The target was the deazaflavin-dependent nitroreductase of Mycobacterium adipatum.

Target sequence: MEDQPAVAVAHPPQSLLDLVNRVLKVALKTPLGGLAGDFMLVAFTGRKSGKRYATPVSAHVLDGALYVVLEAQWKYNFRDGADAQVSYRGKTRTMRGELITEPGAVADIADRIAKSYSPKKAQRQMGMAFRDGAYPTLDQWEESARRLKIAAIKLT

Starting binder sequence: SEEELERVRRLFKELIRLLEELAQKTEGKDPAFANYVENIKEKLEAAAEIFIAHSEELREEYEEIAEAAEKLIEALEEELKRLEEQARRQ

Predicted complex (target, then binder):
Amino acid sequence: MEDQPAVAVAHPPQSLLDLVNRVLKVALKTPLGGLAGDFMLVAFTGRKSGKRYATPVSAHVLDGALYVVLEAQWKYNFRDGADAQVSYRGKTRTMRGELITEPGAVADIADRIAKSYSPKKAQRQMGMAFRDGAYPTLDQWEESARRLKIAAIKLT
Amino acid sequence: SEEELERVRRLFKELIRLLEELAQKTEGKDPAFANYVENIKEKLEAAAEIFIAHSEELREEYEEIAEAAEKLIEALEEELKRLEEQARRQ
């Protein structure tokens, strides 16, 4: 019937993203915003612009560390490591963000994150669609990471 | 004030309604986008609870949030109208 990729990602218009981020940013900075515990605000300095940015993202916990899984260009501000101010569960602290781009490592991280949820919830939490609504295999994650330039940021 | 709180509550309720409609209308053709929209809806539901429960602490943010919410409502209404027009031509 349809020829669907194993993993598809959304490409929302930037104007929509900017408006959503404006609404969410204020809530996540408050000490009580962390009560909505699946979200965090990641604030960082743009390397080229020097400007401060703050982005609401899904927070994923693996082995006691926070992870962001993303394909958006702002990830490159964390190449070779960078500090970020992370507002998570009512606390804001400076954390070290390390960009992970190697497709096998990304596949392992994405697979572990997805399997921490049901397949349906994983798709919503990660902003993705899976072929037949089923968890991708590790080979499919690796191919998808390479094709879509999916990366992870490990925050410690 | 109570009037400002009611405005923010009303704006969040409308945002959530529009996001639900957008997710439903796009899930067949663009399921990744629909899933993204559902995630945003969940985040905004959580944000609304925070703003309502902590209205005194967020008083100075009311106008900024209301203005951002109104612009987002306008953008969502435009997108939904576009999708309805597209559906009628099919």

All structures and binding effects described here were computed, not measured.

The first mutant changed binder Ala32 to Met and Ala47 to Trp. Ala32 had packed against target Ala8, Val9 and Met128, while Ala47 only grazed target Leu24 and Ala27. With these substitutions, the predicted verdict for binding was severe impairment. No reliable complex emerged, perhaps because one or both larger side chains lacked room.

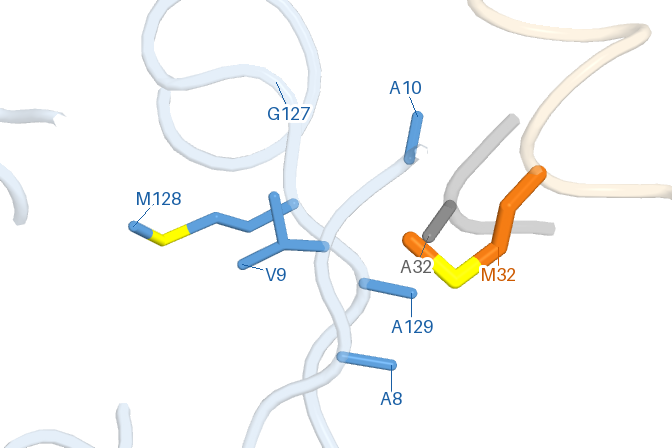
Binder Ala32 to Met near target Ala8, Val9 and Met128, with the old side chain gray, the new one orange and target residues blue. Dashes in these pictures mark polar contacts in a single prediction; the text counts only contacts that most of the models share.

The next mutant changed binder Asn35 to Gly, Lys43 to Glu, Ala68 to Leu and Ala69 to Gly. Asn35 had touched target Gln123 and Arg124 and hydrogen-bonded to the Met128 backbone. Lys43 had lain against target Leu24 and Phe39, Ala68 against target Arg22 and Val23, and Ala69 lightly against that valine. The binder showed a large loss in predicted affinity, and its placement was uncertain. Glycines may have loosened the helix, and glutamate may have suited its nonpolar neighbors poorly.

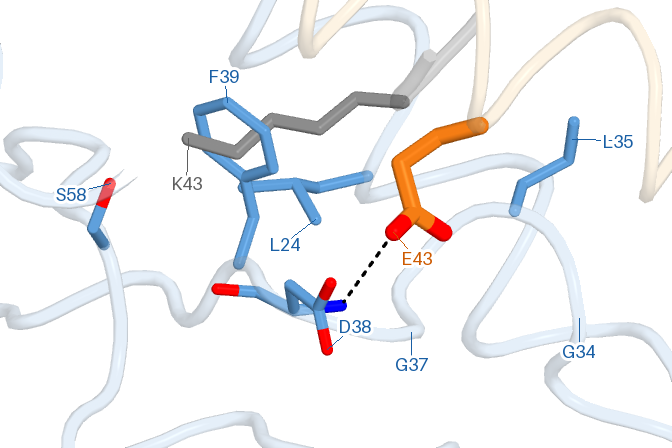
Binder Lys43 to Glu near target Leu24 and Phe39.

Binder Ala68 to Leu was then paired with Glu79 to Phe, at a position with no steady target contact. The pair was predicted to be inconsequential, so the starting binder remained the working design. Leu68 kept target Arg22 but lost Val23, and Phe79 reached target Pro13. Gains and losses may have canceled.

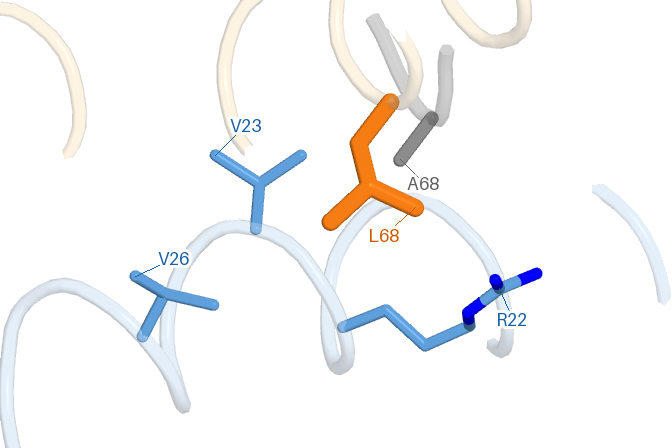
Binder Ala68 to Leu near target Arg22, Val23 and Val26.

Another mutant changed binder Ala47 to Asp and Leu72, which had rested on target Leu19 and Val20, to Val. The modelled effect on binding was unfavorable. Asp47 met target Leu35, Val72 shifted to target Val23, and binder Lys43 lost target Leu24. A charge among nonpolar groups and a shorter hydrophobic side chain were both plausible costs.

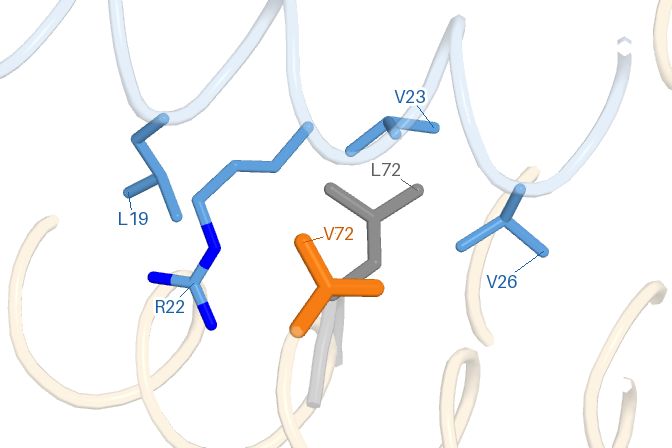
Binder Leu72 to Val near target Leu19 and Val23, with the old binder laid onto the new pose.

Binder Phe12 to Gln, Glu38 to Asp, Ala68 to Gly and Leu76 to Tyr came next. Phe12 had touched target Val23, Glu38 target Arg124, and Leu76, faintly, target Leu16. The computed verdict for binding was impairment. Asp38 kept its partner, but Gln12 and Tyr76 had no steady contact, and Gly68 only brushed target Leu19 and Arg22. Thinner packing along this target helix may have been responsible.

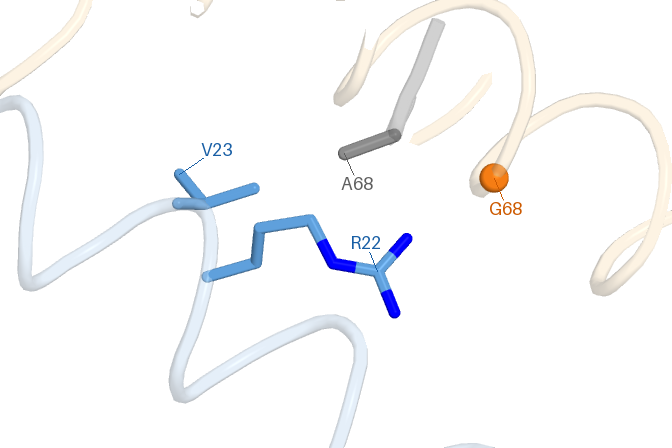
Binder Ala68 to Gly near target Arg22 and Val23.

The following mutant changed binder His54 to Thr and Leu58 to Met. The old residues had contacted target Leu32 and Thr30, respectively. Predicted affinity fell below that of the working design. Thr54 and Met58 kept those partners and Met58 added target Val26, although binder Asn39 lost target Arg124. The contacts offered no clear explanation.

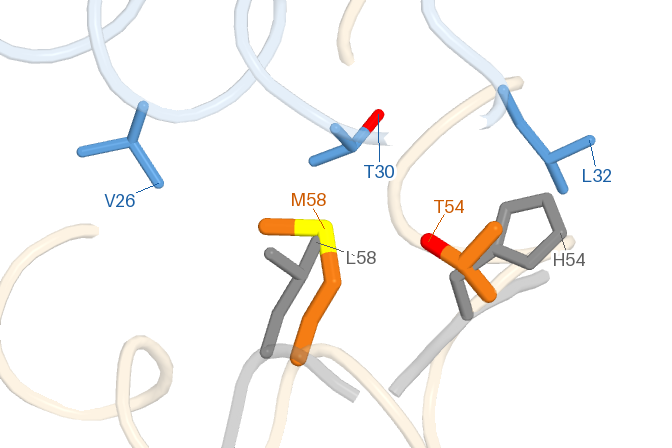
Binder Leu58 to Met and His54 to Thr near target Val26, Thr30 and Leu32.

The same binder positions were changed again, His54 to Ile and Leu58 to Thr. This pair was predicted to be detrimental. Both new residues merely skimmed the target, and binder Ala32, Phe33 and Tyr36 lost contacts. Both mutants at these positions introduced side chains branched near the backbone, which may have suited the helix poorly.

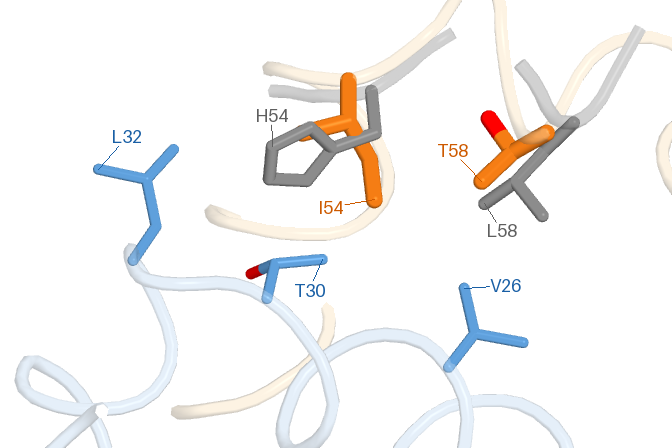
Binder His54 to Ile and Leu58 to Thr near target Val26, Thr30 and Leu32, with the old binder laid onto the new pose.

Binder Pro31 to Val was combined with Phe51 to Met. Pro31 had touched target Ala129, whereas Phe51 had no steady partner. The expected effect on binding was unfavorable. Val31 still met target Ala129 and Met51 grazed target Ala27, which left the result unexplained.

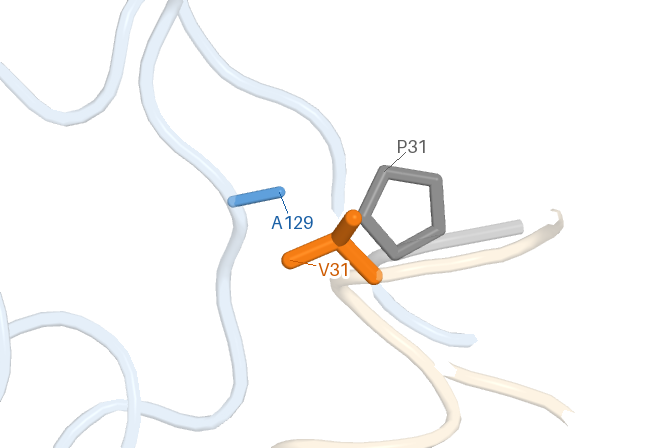
Binder Pro31 to Val beside target Ala129.

The next mutant changed binder Lys43 to Met, Ile50 to Gly, Ala75 to Ile and Glu79 to Leu. Lys43 had met target Leu24 and Phe39, Ile50 target Gly33 and Ala36, and Ala75, lightly, target Leu19. Glu79 had no steady partner. The predicted verdict was improved binding, and this became the working design. Met43 kept the lysine's partners and added target Pro56 and Val57, while Ile75 packed against target Ser15 and Leu19. Gly50 made little contact and Leu79 none that held, but binder Glu64 gained a salt bridge to target Arg22. An uncharged, flexible chain at 43 and more bulk at 75 probably suited these largely nonpolar surfaces, though neither was tested alone.

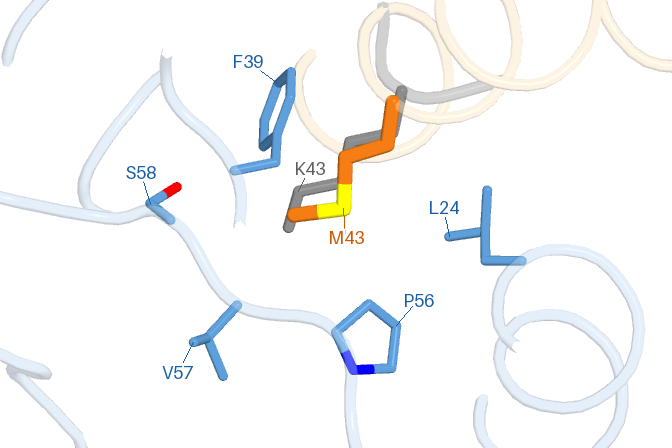
Binder Lys43 to Met near target Leu24, Phe39, Pro56 and Val57.

On that background, binder Glu38 was changed to Thr, Gly50 to Leu, Glu64 to Lys and Lys71 to Gln. Glu38 had touched target Arg124, Gly50 had brushed target Leu32, Glu64 had paired with target Arg22, and Lys71 had lain on target Leu19. The binder lost predicted affinity relative to the working design. Thr38 kept its partner, Leu50 packed against target Leu32, and Gln71 hydrogen-bonded to target Arg22, but the Glu64 salt bridge was gone. Removing acidic groups near the target's arginines may have outweighed the gains.

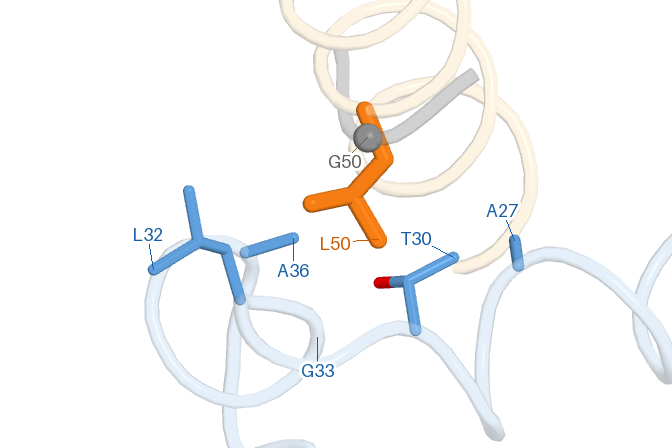
Binder Gly50 to Leu near target Leu32, Gly33 and Ala36.

Binder Tyr36 to Trp was then combined with Ala68 to Leu. Tyr36 had contacted target Ala10, Pro12 and Leu17, and Ala68 target Arg22. The pair was predicted to be beneficial and was carried into the working design. Trp36 exchanged target Leu17 for Leu16, and Leu68 stayed on target Arg22. Binder Ala47 and Phe51 gained packing on target Leu28 and Ala27, although the Glu64 salt bridge disappeared. The broader ring may have fitted its nonpolar patch better. Leu68 had appeared earlier in a neutral mutant, which hinted at Trp36 without isolating it.

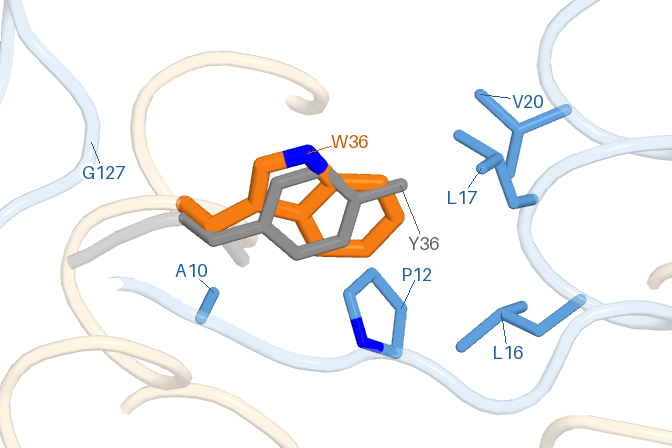
Binder Tyr36 to Trp near target Ala10, Pro12, Leu16 and Leu17.

Another mutant changed binder Asn35 to Asp and Met43 to Tyr. Asn35 had still bonded to the target Met128 backbone, and Met43 had reached target Pro56 and Val57. The modelled effect on binding was strongly unfavorable. Asp35 retained only target Gln123, and Tyr43 traded target Pro56 and Val57 for Leu28 and Ala36. Aspartate lacks the amide's hydrogen-bond donor, and the rigid ring may have been unable to follow methionine's path.

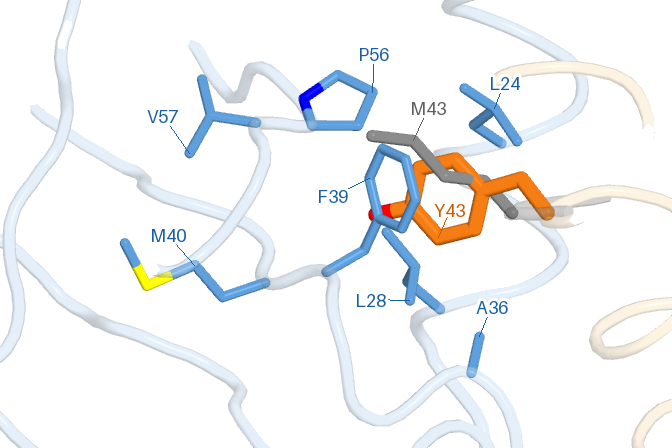
Binder Met43 to Tyr near target Leu24, Leu28, Phe39, Pro56 and Val57.

Binder Leu44 to Phe, His54 to Arg, Glu57 to Ala and Glu61 to Lys followed. Leu44 had touched target Leu24, His54 target Pro31 and Leu32, and Glu57, faintly, target Pro31. Glu61 had formed a salt bridge with target Lys29. The computed verdict for binding was impairment. Phe44 added target Val23 and Ala57 met target Thr30, but Arg54 had no steady partner and Lys61 moved to target Val26. Losing the histidine's packing or the charge pair could have been the cause.

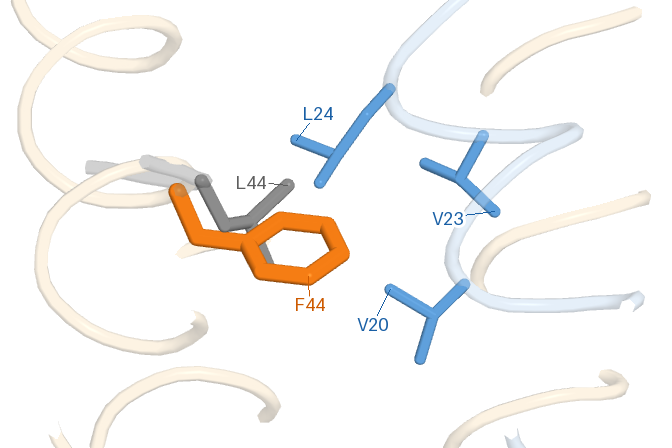
Binder Leu44 to Phe near target Val20, Val23 and Leu24.

The next mutant changed binder Leu15 to Asn, Asn35 to Gln, Glu42 to Leu and Glu64 to Tyr. Leu15 had no steady target contact, and Asn35 had bonded to the target Met128 backbone. Glu42 had touched target Phe39 and paired with Arg124, while Glu64 had touched target Val26. Predicted affinity dropped below that of the working design. Gln35 bonded to the target Arg124 backbone instead, Leu42 kept only target Phe39, and Tyr64 stayed on target Val26. The missing salt bridge or the moved hydrogen bond may have mattered, and Asn15 may have weakened the binder's own fold.

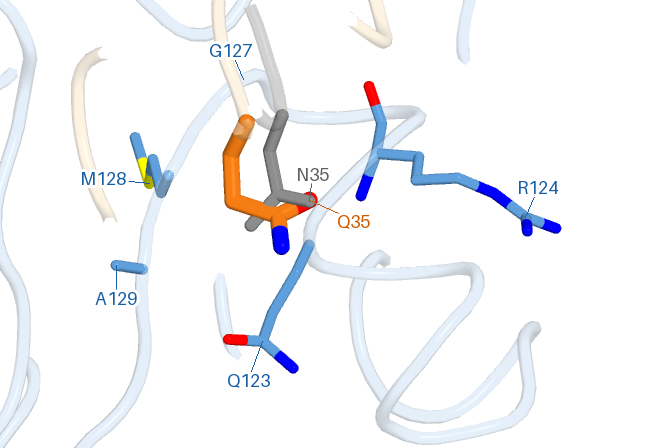
Binder Asn35 to Gln near target Gln123, Arg124, Met128 and Ala129.

Binder Asn39 to Phe, Leu44 to Ala, Leu68 to Tyr and Ala69 to Ile were also combined. Asn39 had hydrogen-bonded to target Ser58, Leu44 had touched target Leu24, Leu68 target Arg22, and Ala69, lightly, target Val23. The set was predicted to be highly detrimental. The new binder Phe39 packed against target Phe39, Ser58, Arg124 and Gln125 without the hydrogen bond, and Tyr68 added target Val23. Ala44 lost contact, and binder Met43 lost target Val57. Added aromatic bulk apparently did not make up for the disturbed fit.

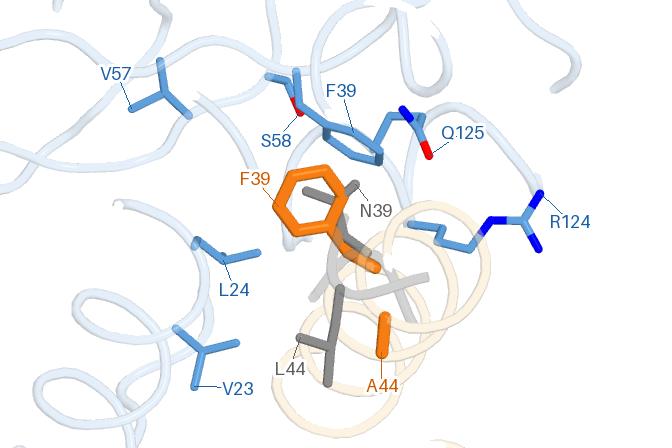
Binder Asn39 to Phe and Leu44 to Ala near target Leu24, Phe39, Ser58 and Arg124.

The best design carried Tyr36 to Trp, Lys43 to Met, Ile50 to Gly, Ala68 to Leu, Ala75 to Ile and Glu79 to Leu. It was predicted to bind far better than the starting binder, through a confidently modelled interface.

Final binder sequence: SEEELERVRRLFKELIRLLEELAQKTEGKDPAFANWVENIKEMLEAAAEGFIAHSEELREEYEEIAELAEKLIEILEELLKRLEEQARRQ

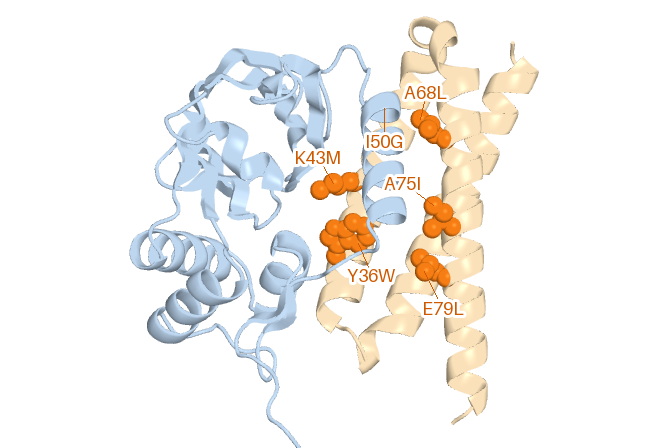
The final complex, with the target pale blue, the binder pale orange and the side chains that differ from the start as orange spheres.

Overall, the predictions favored an interface carried by the binder's second helix, although substitutions always came in groups and individual roles remained inferences. The favored nonpolar residues were a broad aromatic at binder position 36 against target Ala10, Pro12 and Leu16, and a flexible methionine at 43 against target Leu24, Phe39, Pro56 and Val57. Binder Leu44, Leu72 and Ile75 covered the target helix from Ser15 to Leu24, with His54 against target Pro31 and Leu32.

Among polar residues, the predictions favored binder Asn35 and Asn39, hydrogen-bonded to the target Met128 backbone and Ser58, and binder Glu42 and Glu61, paired with target Arg124 and Lys29. They argued against enlarging binder Ala32 and Ala47 together, placing acids at 43 or 47, putting tyrosine at 43, shortening Leu44 or Leu72, and giving up those polar pairings for extra bulk.